# Redesigning a nanobody against Apilactobacillus acylphosphatase

The target is acylphosphatase from Apilactobacillus.

Target sequence: MKQTVKFIIKGKVQGVGFRWSTKNWADKINVKGYVQNLSDGSVKIVANIKDVNSFINGIKSLNNPFINIINIDYTLLNYKEYKTFSIKI

Starting nanobody, numbered sequentially rather than by an antibody scheme: QVQLVESGGGLVQAGGSLRLSCTASGRTISGFRVAWFRQAPGKERDRVSAISSSGGTTWYHDSVKGRFTISRDNAKNTVYLQMNSLKPEDTAVYYCAALKLLSDIADPYELYWGQGTQVTVSS

Here is the predicted structure of the unmutated complex.
Amino acid sequence: MKQTVKFIIKGKVQGVGFRWSTKNWADKINVKGYVQNLSDGSVKIVANIKDVNSFINGIKSLNNPFINIINIDYTLLNYKEYKTFSIKI
Amino acid sequence: QVQLVESGGGLVQAGGSLRLSCTASGRTISGFRVAWFRQAPGKERDRVSAISSSGGTTWYHDSVKGRFTISRDNAKNTVYLQMNSLKPEDTAVYYCAALKLLSDIADPYELYWGQGTQVTVSS
């Protein structure tokens, strides 16, 4: 069963193509949701996920060496179905 | 469209110094974030240092902090890595990479790699 999951990603994750890399990857694996830069320098991802650990491993494996993830926290949200994966301002 | 060439590597005794250069051709390096990486035999490629497009922000891996200095000279289309107090564990192939964001809104980017330059630090 898909859940709506919020991820907070900390590290060198803004200004390095992280949102673009995430969207391209999410589209390829048909994950819906969004990715958004936060004012504290972290990145938020909200996505409809069946397997949280698989999604985390995929994010850590993005092929962009300027991305440096130090920490990923996640929490469950009330279910909301997304139709696309978007970059949100 | 951007070609990066590293130079300045070589053999040096422990405690010595080297200055690496990463020179771009085809287009100006201005507007690019630049980072140095290194890869020792049998190890993954590690980030060593990075510099913002303006040069106002730098980053250093803890293992090189205080010994290495990254700088840029946009007029010469070059980024430097000054390496002081070298240790045998600094032995690696050093690569530069350059990333330019094409838009602030969606973060599309270009990414280019150099071919690498060998640094060998003998004890």

All structures and effects on binding described here are computed predictions, not measurements.

## 1. Asp107 to Asn

The predicted affinity class for Asp107 to Asn, relative to the starting nanobody, is compromised. Asp107 sits in the binder's CDR3 loop, where it rests against target Gly17 and Arg19 and forms a salt bridge with the arginine. Asparagine has nearly the same shape but no charge, which suggests that the charge matters. The variant cannot be placed reliably on the target, and the starting nanobody remains the current lead.

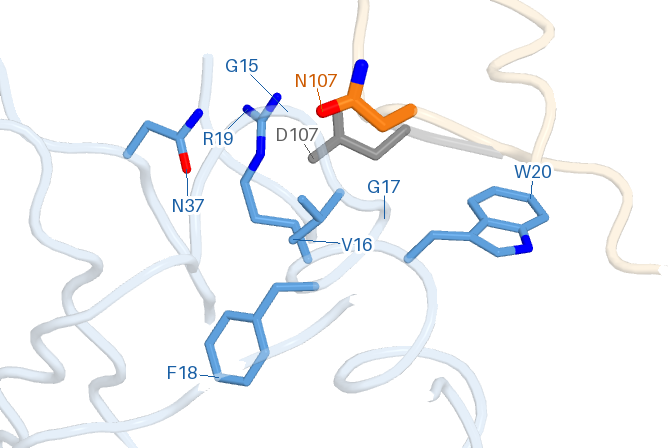
Asp107 to Asn, with the old side chain in gray, the new one in orange, and target residues including Gly17, Arg19 and Trp20 in blue. These views use one predicted model apiece and draw its polar contacts as dashes; a bond that most other predictions lack is treated as absent in the text.

## 2. Ala106 to Ile

Introduced into this binder, Ala106 to Ile is predicted to be a neutral change for binding. This CDR3 alanine touches target Trp20 and Ile87, and isoleucine meets the same residues. The extra hydrocarbon finds no new partner and apparently adds little, so the substitution is not kept.

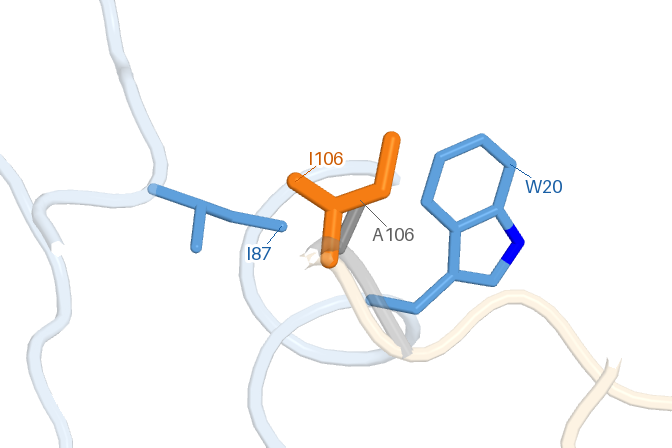
Ala106 to Ile beside target Trp20 and Ile87.

## 3. Leu101 to Tyr

The Leu101 to Tyr variant's modelled affinity is lower than that of the current lead. Leu101, in CDR3, lies against target Gly15, while the tyrosine design has no dependable placement. Packing against glycine means approaching the backbone closely, which may be harder for a long, rigid ring with a polar tip. Leucine stays.

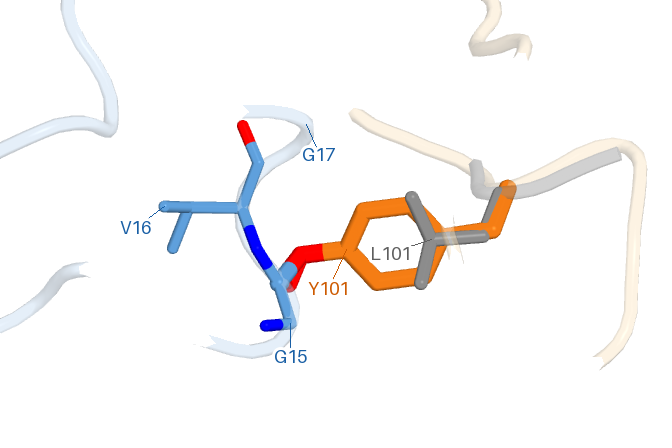
Leu101 to Tyr near target Gly15, Val16 and Gly17.

## 4. Leu111 to Phe

For Leu111 to Phe, computed affinity is compromised. Leu111 of CDR3 makes nonpolar contact with target Pro65 and Phe66. An aromatic ring can pair well with either in principle, but this variant's position on the target is uncertain. The patch may suit leucine's shape better than a flat ring, and the lead is unchanged.

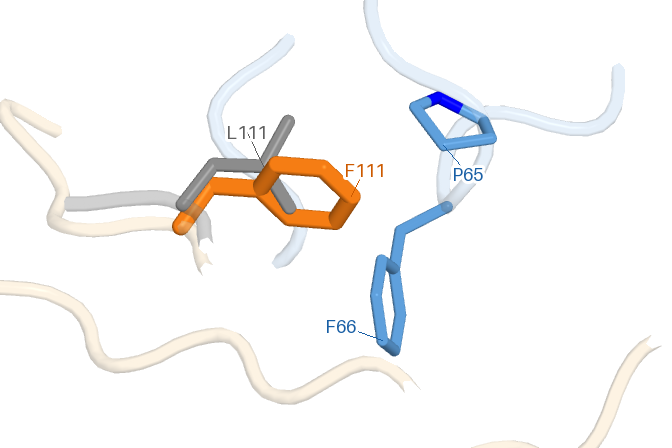
Leu111 to Phe with target Pro65 and Phe66.

## 5. Leu111 to Trp

Leu111 to Trp is an expected setback for binding. Tryptophan puts a still larger ring system where leucine meets target Pro65 and Phe66, and again no trustworthy arrangement emerges. Taken together, the two aromatic designs suggest that hydrophobic surface is not enough without a matching shape. Leu111 is retained.

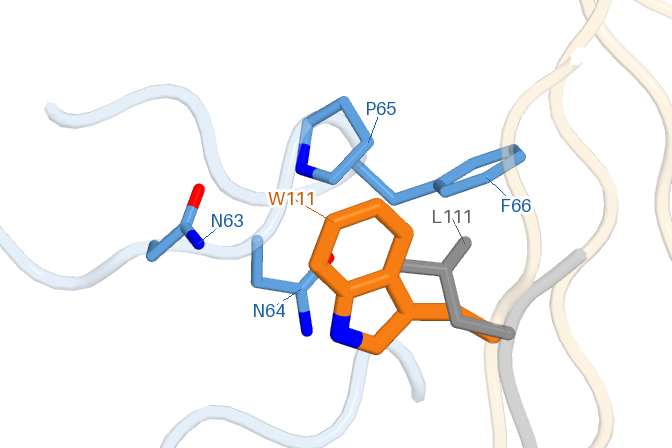
Leu111 to Trp alongside target Asn63, Asn64, Pro65 and Phe66.

## 6. Ala35 to Trp

With Ala35 to Trp, predicted affinity is far lower than the current lead's. The methyl group of this CDR1 alanine already reaches target Phe66, so there is probably little room for an indole. Crowding is only an inference, because the variant's binding geometry is unresolved. The substitution is dropped.

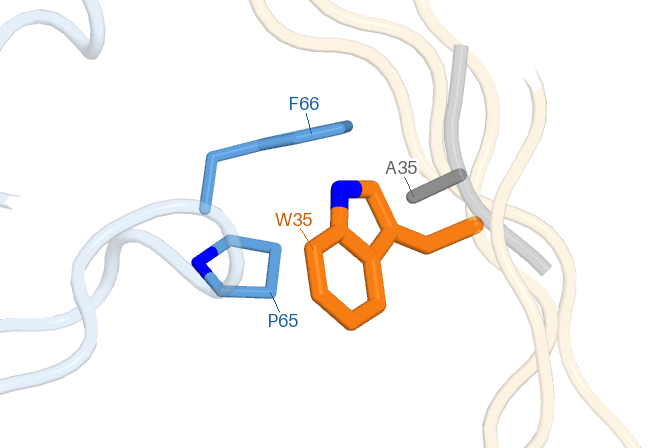
Ala35 to Trp next to target Pro65 and Phe66.

## 7. Asp107 to Phe

Asp107 to Phe falls in the compromised class for predicted affinity. Phenylalanine cannot reproduce the aspartate's salt bridge to target Arg19, and the modelled complex is too uncertain to show any replacement contact. Both a polar amide and a nonpolar ring have now fallen short, pointing to the negative charge as the useful feature. Asp107 stays.

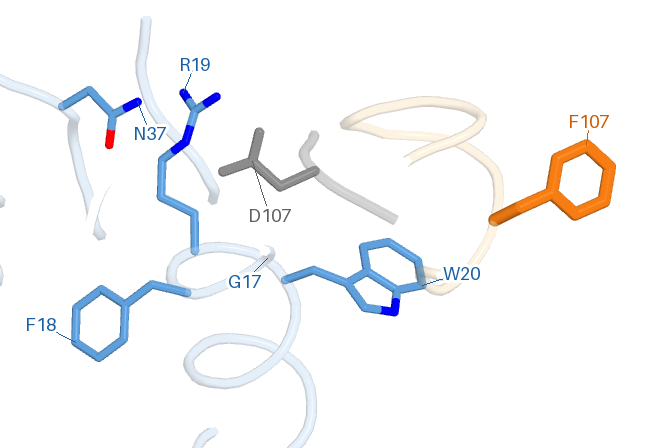
Asp107 to Phe, with the variant laid onto the earlier design's pose, near target Gly17, Arg19 and Trp20.

## 8. Ala106 to Gly

Introduced into this binder, Ala106 to Gly is a predicted improvement for binding. Alanine's packing against target Trp20 and Ile87 gives way to a hydrogen bond between the backbones of binder Gly106 and target Trp20. Glycine can adopt backbone angles that are unfavorable for other residues, which may let CDR3 settle more comfortably against this target helix. This design becomes the current lead.

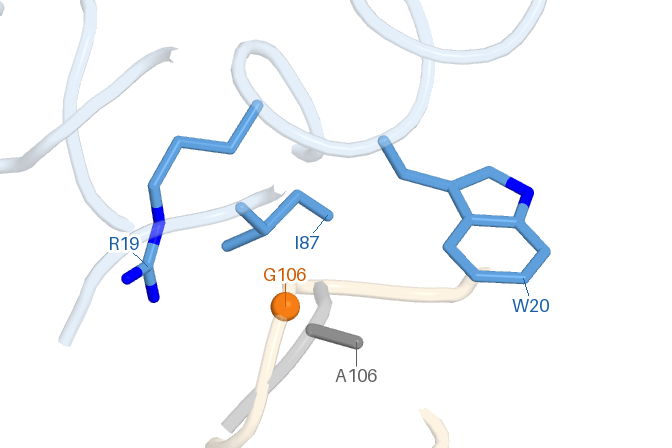
Ala106 to Gly with target Arg19, Trp20 and Ile87.

## 9. Leu111 to Phe, with Gly106 in place

The Leu111 to Phe variant's computed affinity is lower than that of the new lead. This time its contacts can be read: phenylalanine touches target Pro65 and Phe66, just as leucine does. The contacts therefore do not explain the loss, although it agrees with the earlier aromatic designs at this position. Leucine is kept.

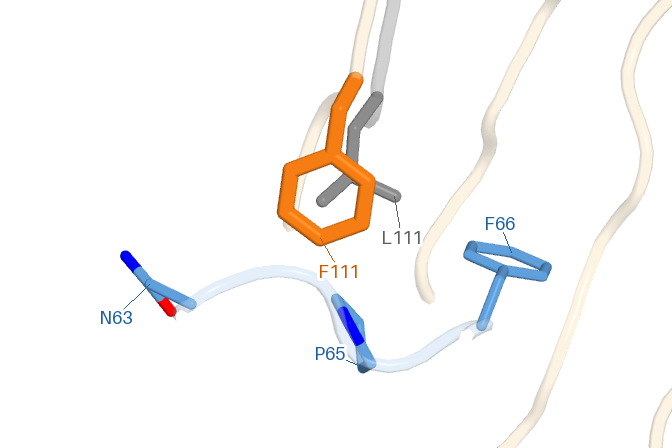
Leu111 to Phe near target Asn63, Pro65 and Phe66.

## 10. Arg33 to Gly

The modelled affinity class for Arg33 to Gly is compromised. In the current lead, this CDR1 arginine leans on target Phe66, whereas glycine only grazes that residue. Arginine offers a long stretch of packing surface as well as a charge, and removing it probably leaves Phe66 less well covered. The substitution is not carried forward.

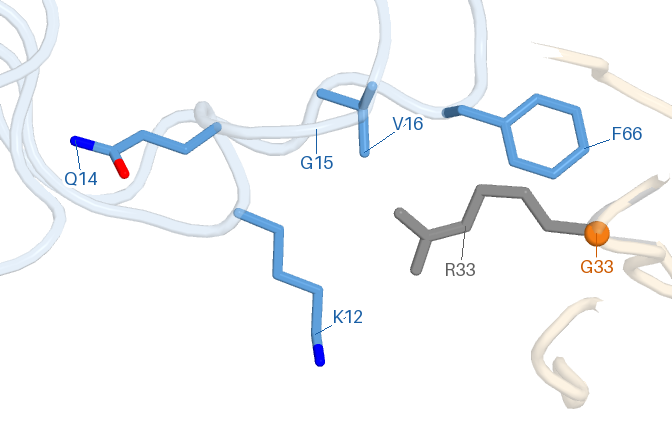
Arg33 to Gly among target Lys12, Gly15, Val16 and Phe66.

## 11. Asp104 to Gly

Asp104 to Gly is predicted to be a large improvement for binding. The backbone of this CDR3 aspartate hydrogen-bonds to target Arg19, while glycine makes no lasting contact with the target. Elsewhere in the loop, binder Ile105 gains packing against target Ile87, and binder Asp107 loses its contact with target Gly17.

These shifts suggest that glycine lets the loop rearrange, though the contacts alone do not account for so large a gain. A residue may thus matter through how it positions its neighbors. The current lead now carries Gly104 and Gly106.

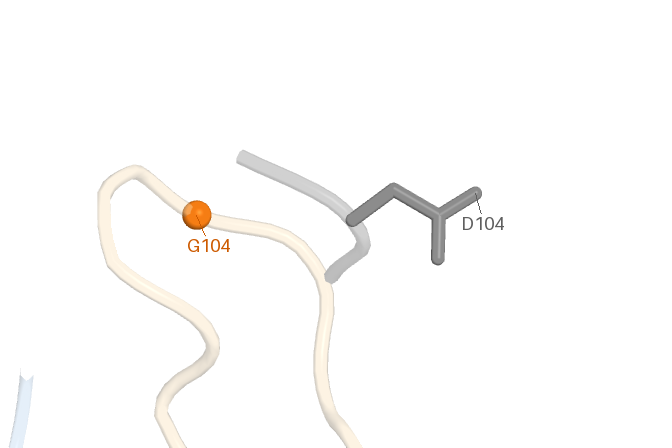
Asp104 to Gly, with the old binder laid onto the new pose and no target residue close enough to be drawn.

## 12. Gly106 to Ala

After Gly106 to Ala, expected affinity is far lower than the current lead's. The restored alanine keeps the backbone hydrogen bond with target Trp20 and adds packing against target Arg19 and Ile87, so lost contacts are not the explanation. Its methyl group may instead strain the loop. Glycine is favored over alanine here with either aspartate or glycine at binder position 104, and it stays.

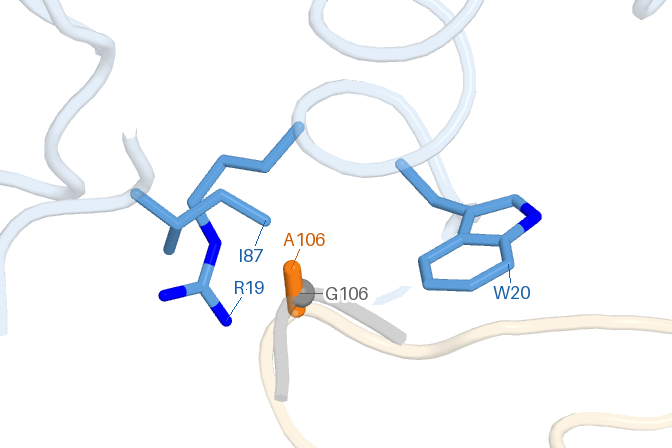
Gly106 to Ala beside target Arg19, Trp20 and Ile87.

## 13. Ile105 to Leu

For Ile105 to Leu, predicted affinity is essentially unaltered. Leucine preserves this CDR3 position's contact with target Ile87 and also reaches target Ile89. The added contact brings no evident benefit, perhaps because either isomer already covers the useful nonpolar surface. The lead keeps isoleucine.

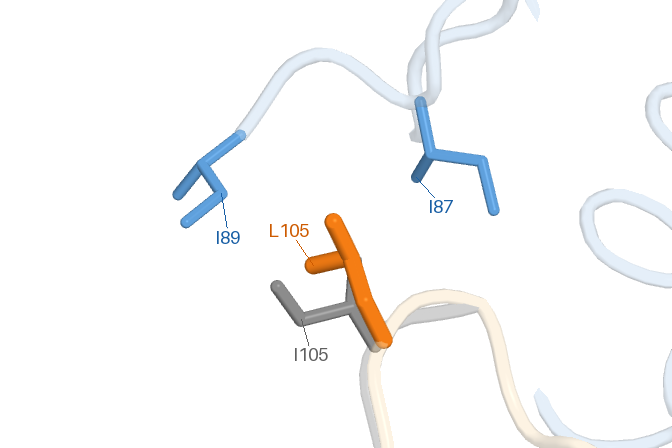
Ile105 to Leu with target Ile87 and Ile89.

## 14. Tyr109 to Glu

Introduced into the current lead, Tyr109 to Glu is a major setback for modelled binding. Tyr109 of CDR3 nestles against target Gly17, Trp20 and Asn64 and hydrogen-bonds to Ser21 and Asn64. Glutamate offers no ring and would bring a charge into a partly nonpolar site. Either could be costly, but the variant yields no reliable complex to inspect. Tyrosine is retained.

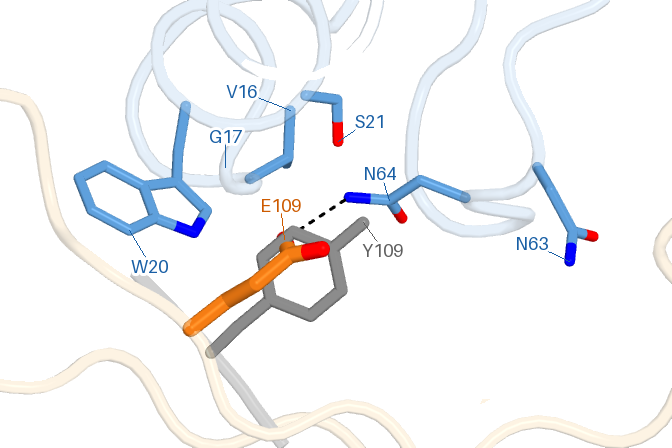
Tyr109 to Glu among target Gly17, Trp20, Ser21 and Asn64.

## 15. Ile105 to Val

The Ile105 to Val variant's computed affinity is about the same as the current lead's. The shorter valine still touches target Ile87, while the binder's framework Arg47 loses a hydrogen bond to the backbone of target Pro65. Position 105 appears to tolerate a range of branched aliphatic side chains. The lead does not change.

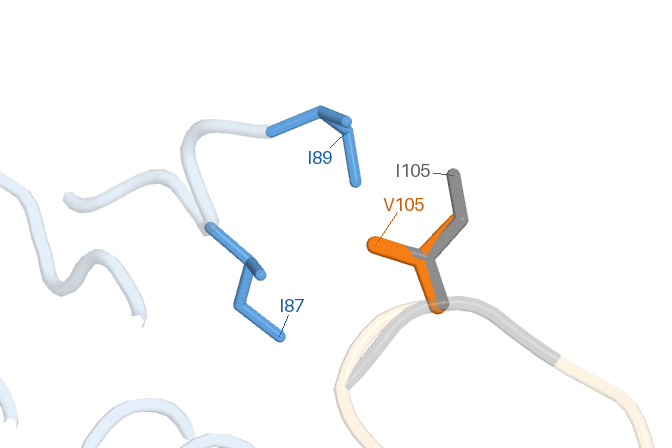
Ile105 to Val next to target Ile87 and Ile89.

## 16. Arg33 to Gln

The predicted affinity class for Arg33 to Gln is improved. Both residues hydrogen-bond to the backbone of target Gly15 and rest against target Phe66, so the contacts do not reveal the cause.

One possibility is electrostatic: in the starting design, Arg33 lies near target Lys12, another positive charge. Glutamine removes the binder's charge at this spot while, unlike glycine, preserving the packing. This design becomes the current lead.

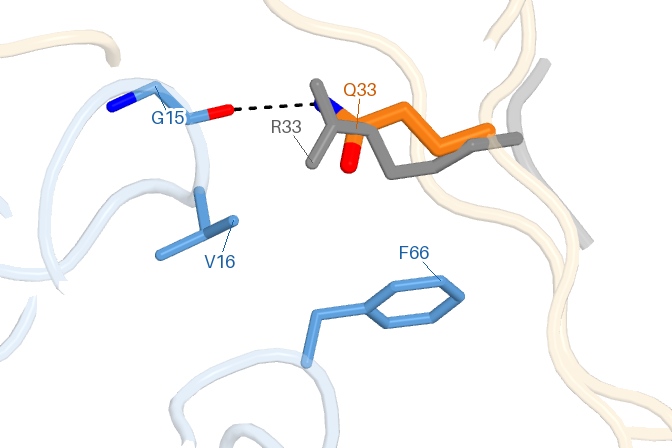
Arg33 to Gln near target Gly15, Val16 and Phe66.

## 17. Tyr109 to Trp

Tyr109 to Trp is a computed setback for binding. Tryptophan keeps the packing against target Gly17 and Asn64 and the hydrogen bond to Ser21. It adds a hydrogen bond to the Gly17 backbone, and binder Leu99 gains contact with target Val16. However, the packing against target Trp20 and the hydrogen bond to Asn64 disappear, and these losses seem to outweigh the gains. Tyr109 stays.

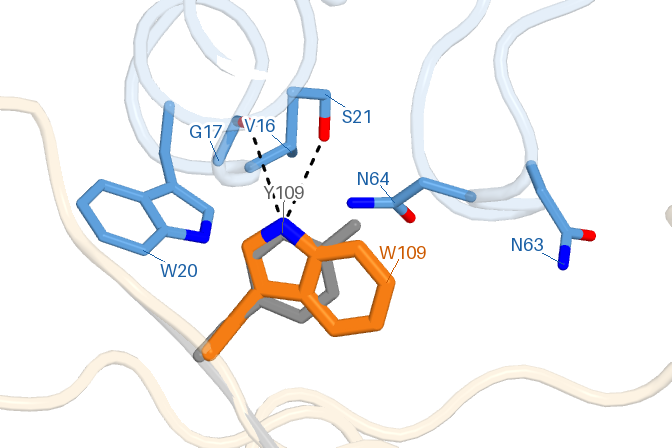
Tyr109 to Trp with target Gly17, Trp20, Ser21 and Asn64.

## The final design and what this target wants

The best design overall is design 16, which combines Arg33 to Gln, Asp104 to Gly and Ala106 to Gly. Its predicted binding is far better than the starting nanobody's, and its interface is modelled with confidence.

Final sequence: QVQLVESGGGLVQAGGSLRLSCTASGRTISGFQVAWFRQAPGKERDRVSAISSSGGTTWYHDSVKGRFTISRDNAKNTVYLQMNSLKPEDTAVYYCAALKLLSGIGDPYELYWGQGTQVTVSS

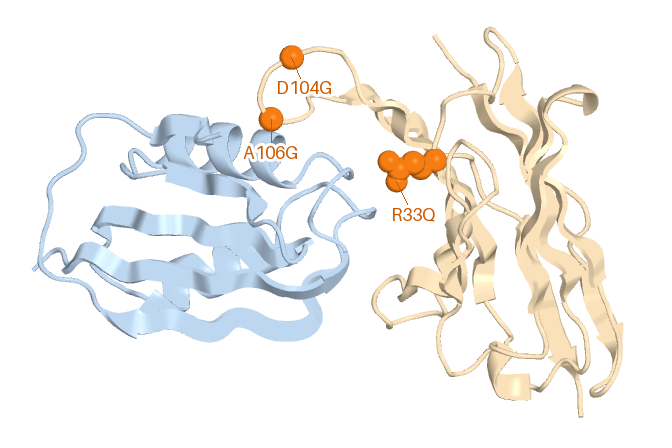
The whole final complex, with the target in pale blue, the binder in pale orange, and the substituted residues Gln33, Gly104 and Gly106 as orange spheres.

At the target helix bearing Arg19, Trp20 and Ser21, the predictions favor a CDR3 with a negative charge at Asp107 and the ring and hydroxyl of Tyr109, while Pro108 lies against target Trp20. They favor glycine at binder positions 104 and 106, probably for the loop shape it permits. At position 105, isoleucine, leucine and valine serve about equally against target Ile87.

Target Pro65 and Phe66 form a nonpolar patch covered by binder Ala35, Phe37, Ala97, Leu99, Leu111 and Trp113. Of these, only positions 35 and 111 are varied here, and both fare better with their original aliphatic residues. Beside target Gly15, the predictions favor leucine at binder position 101 and a neutral, hydrogen-bonding glutamine at 33.

The changes to avoid, by these predictions, are aromatic rings at binder positions 35, 101 and 111, loss of the charge at 107, removal of the side chain at 33, a return to alanine at 106, and glutamate or tryptophan at 109. In these models, the target rewards fit and backbone freedom more than added bulk.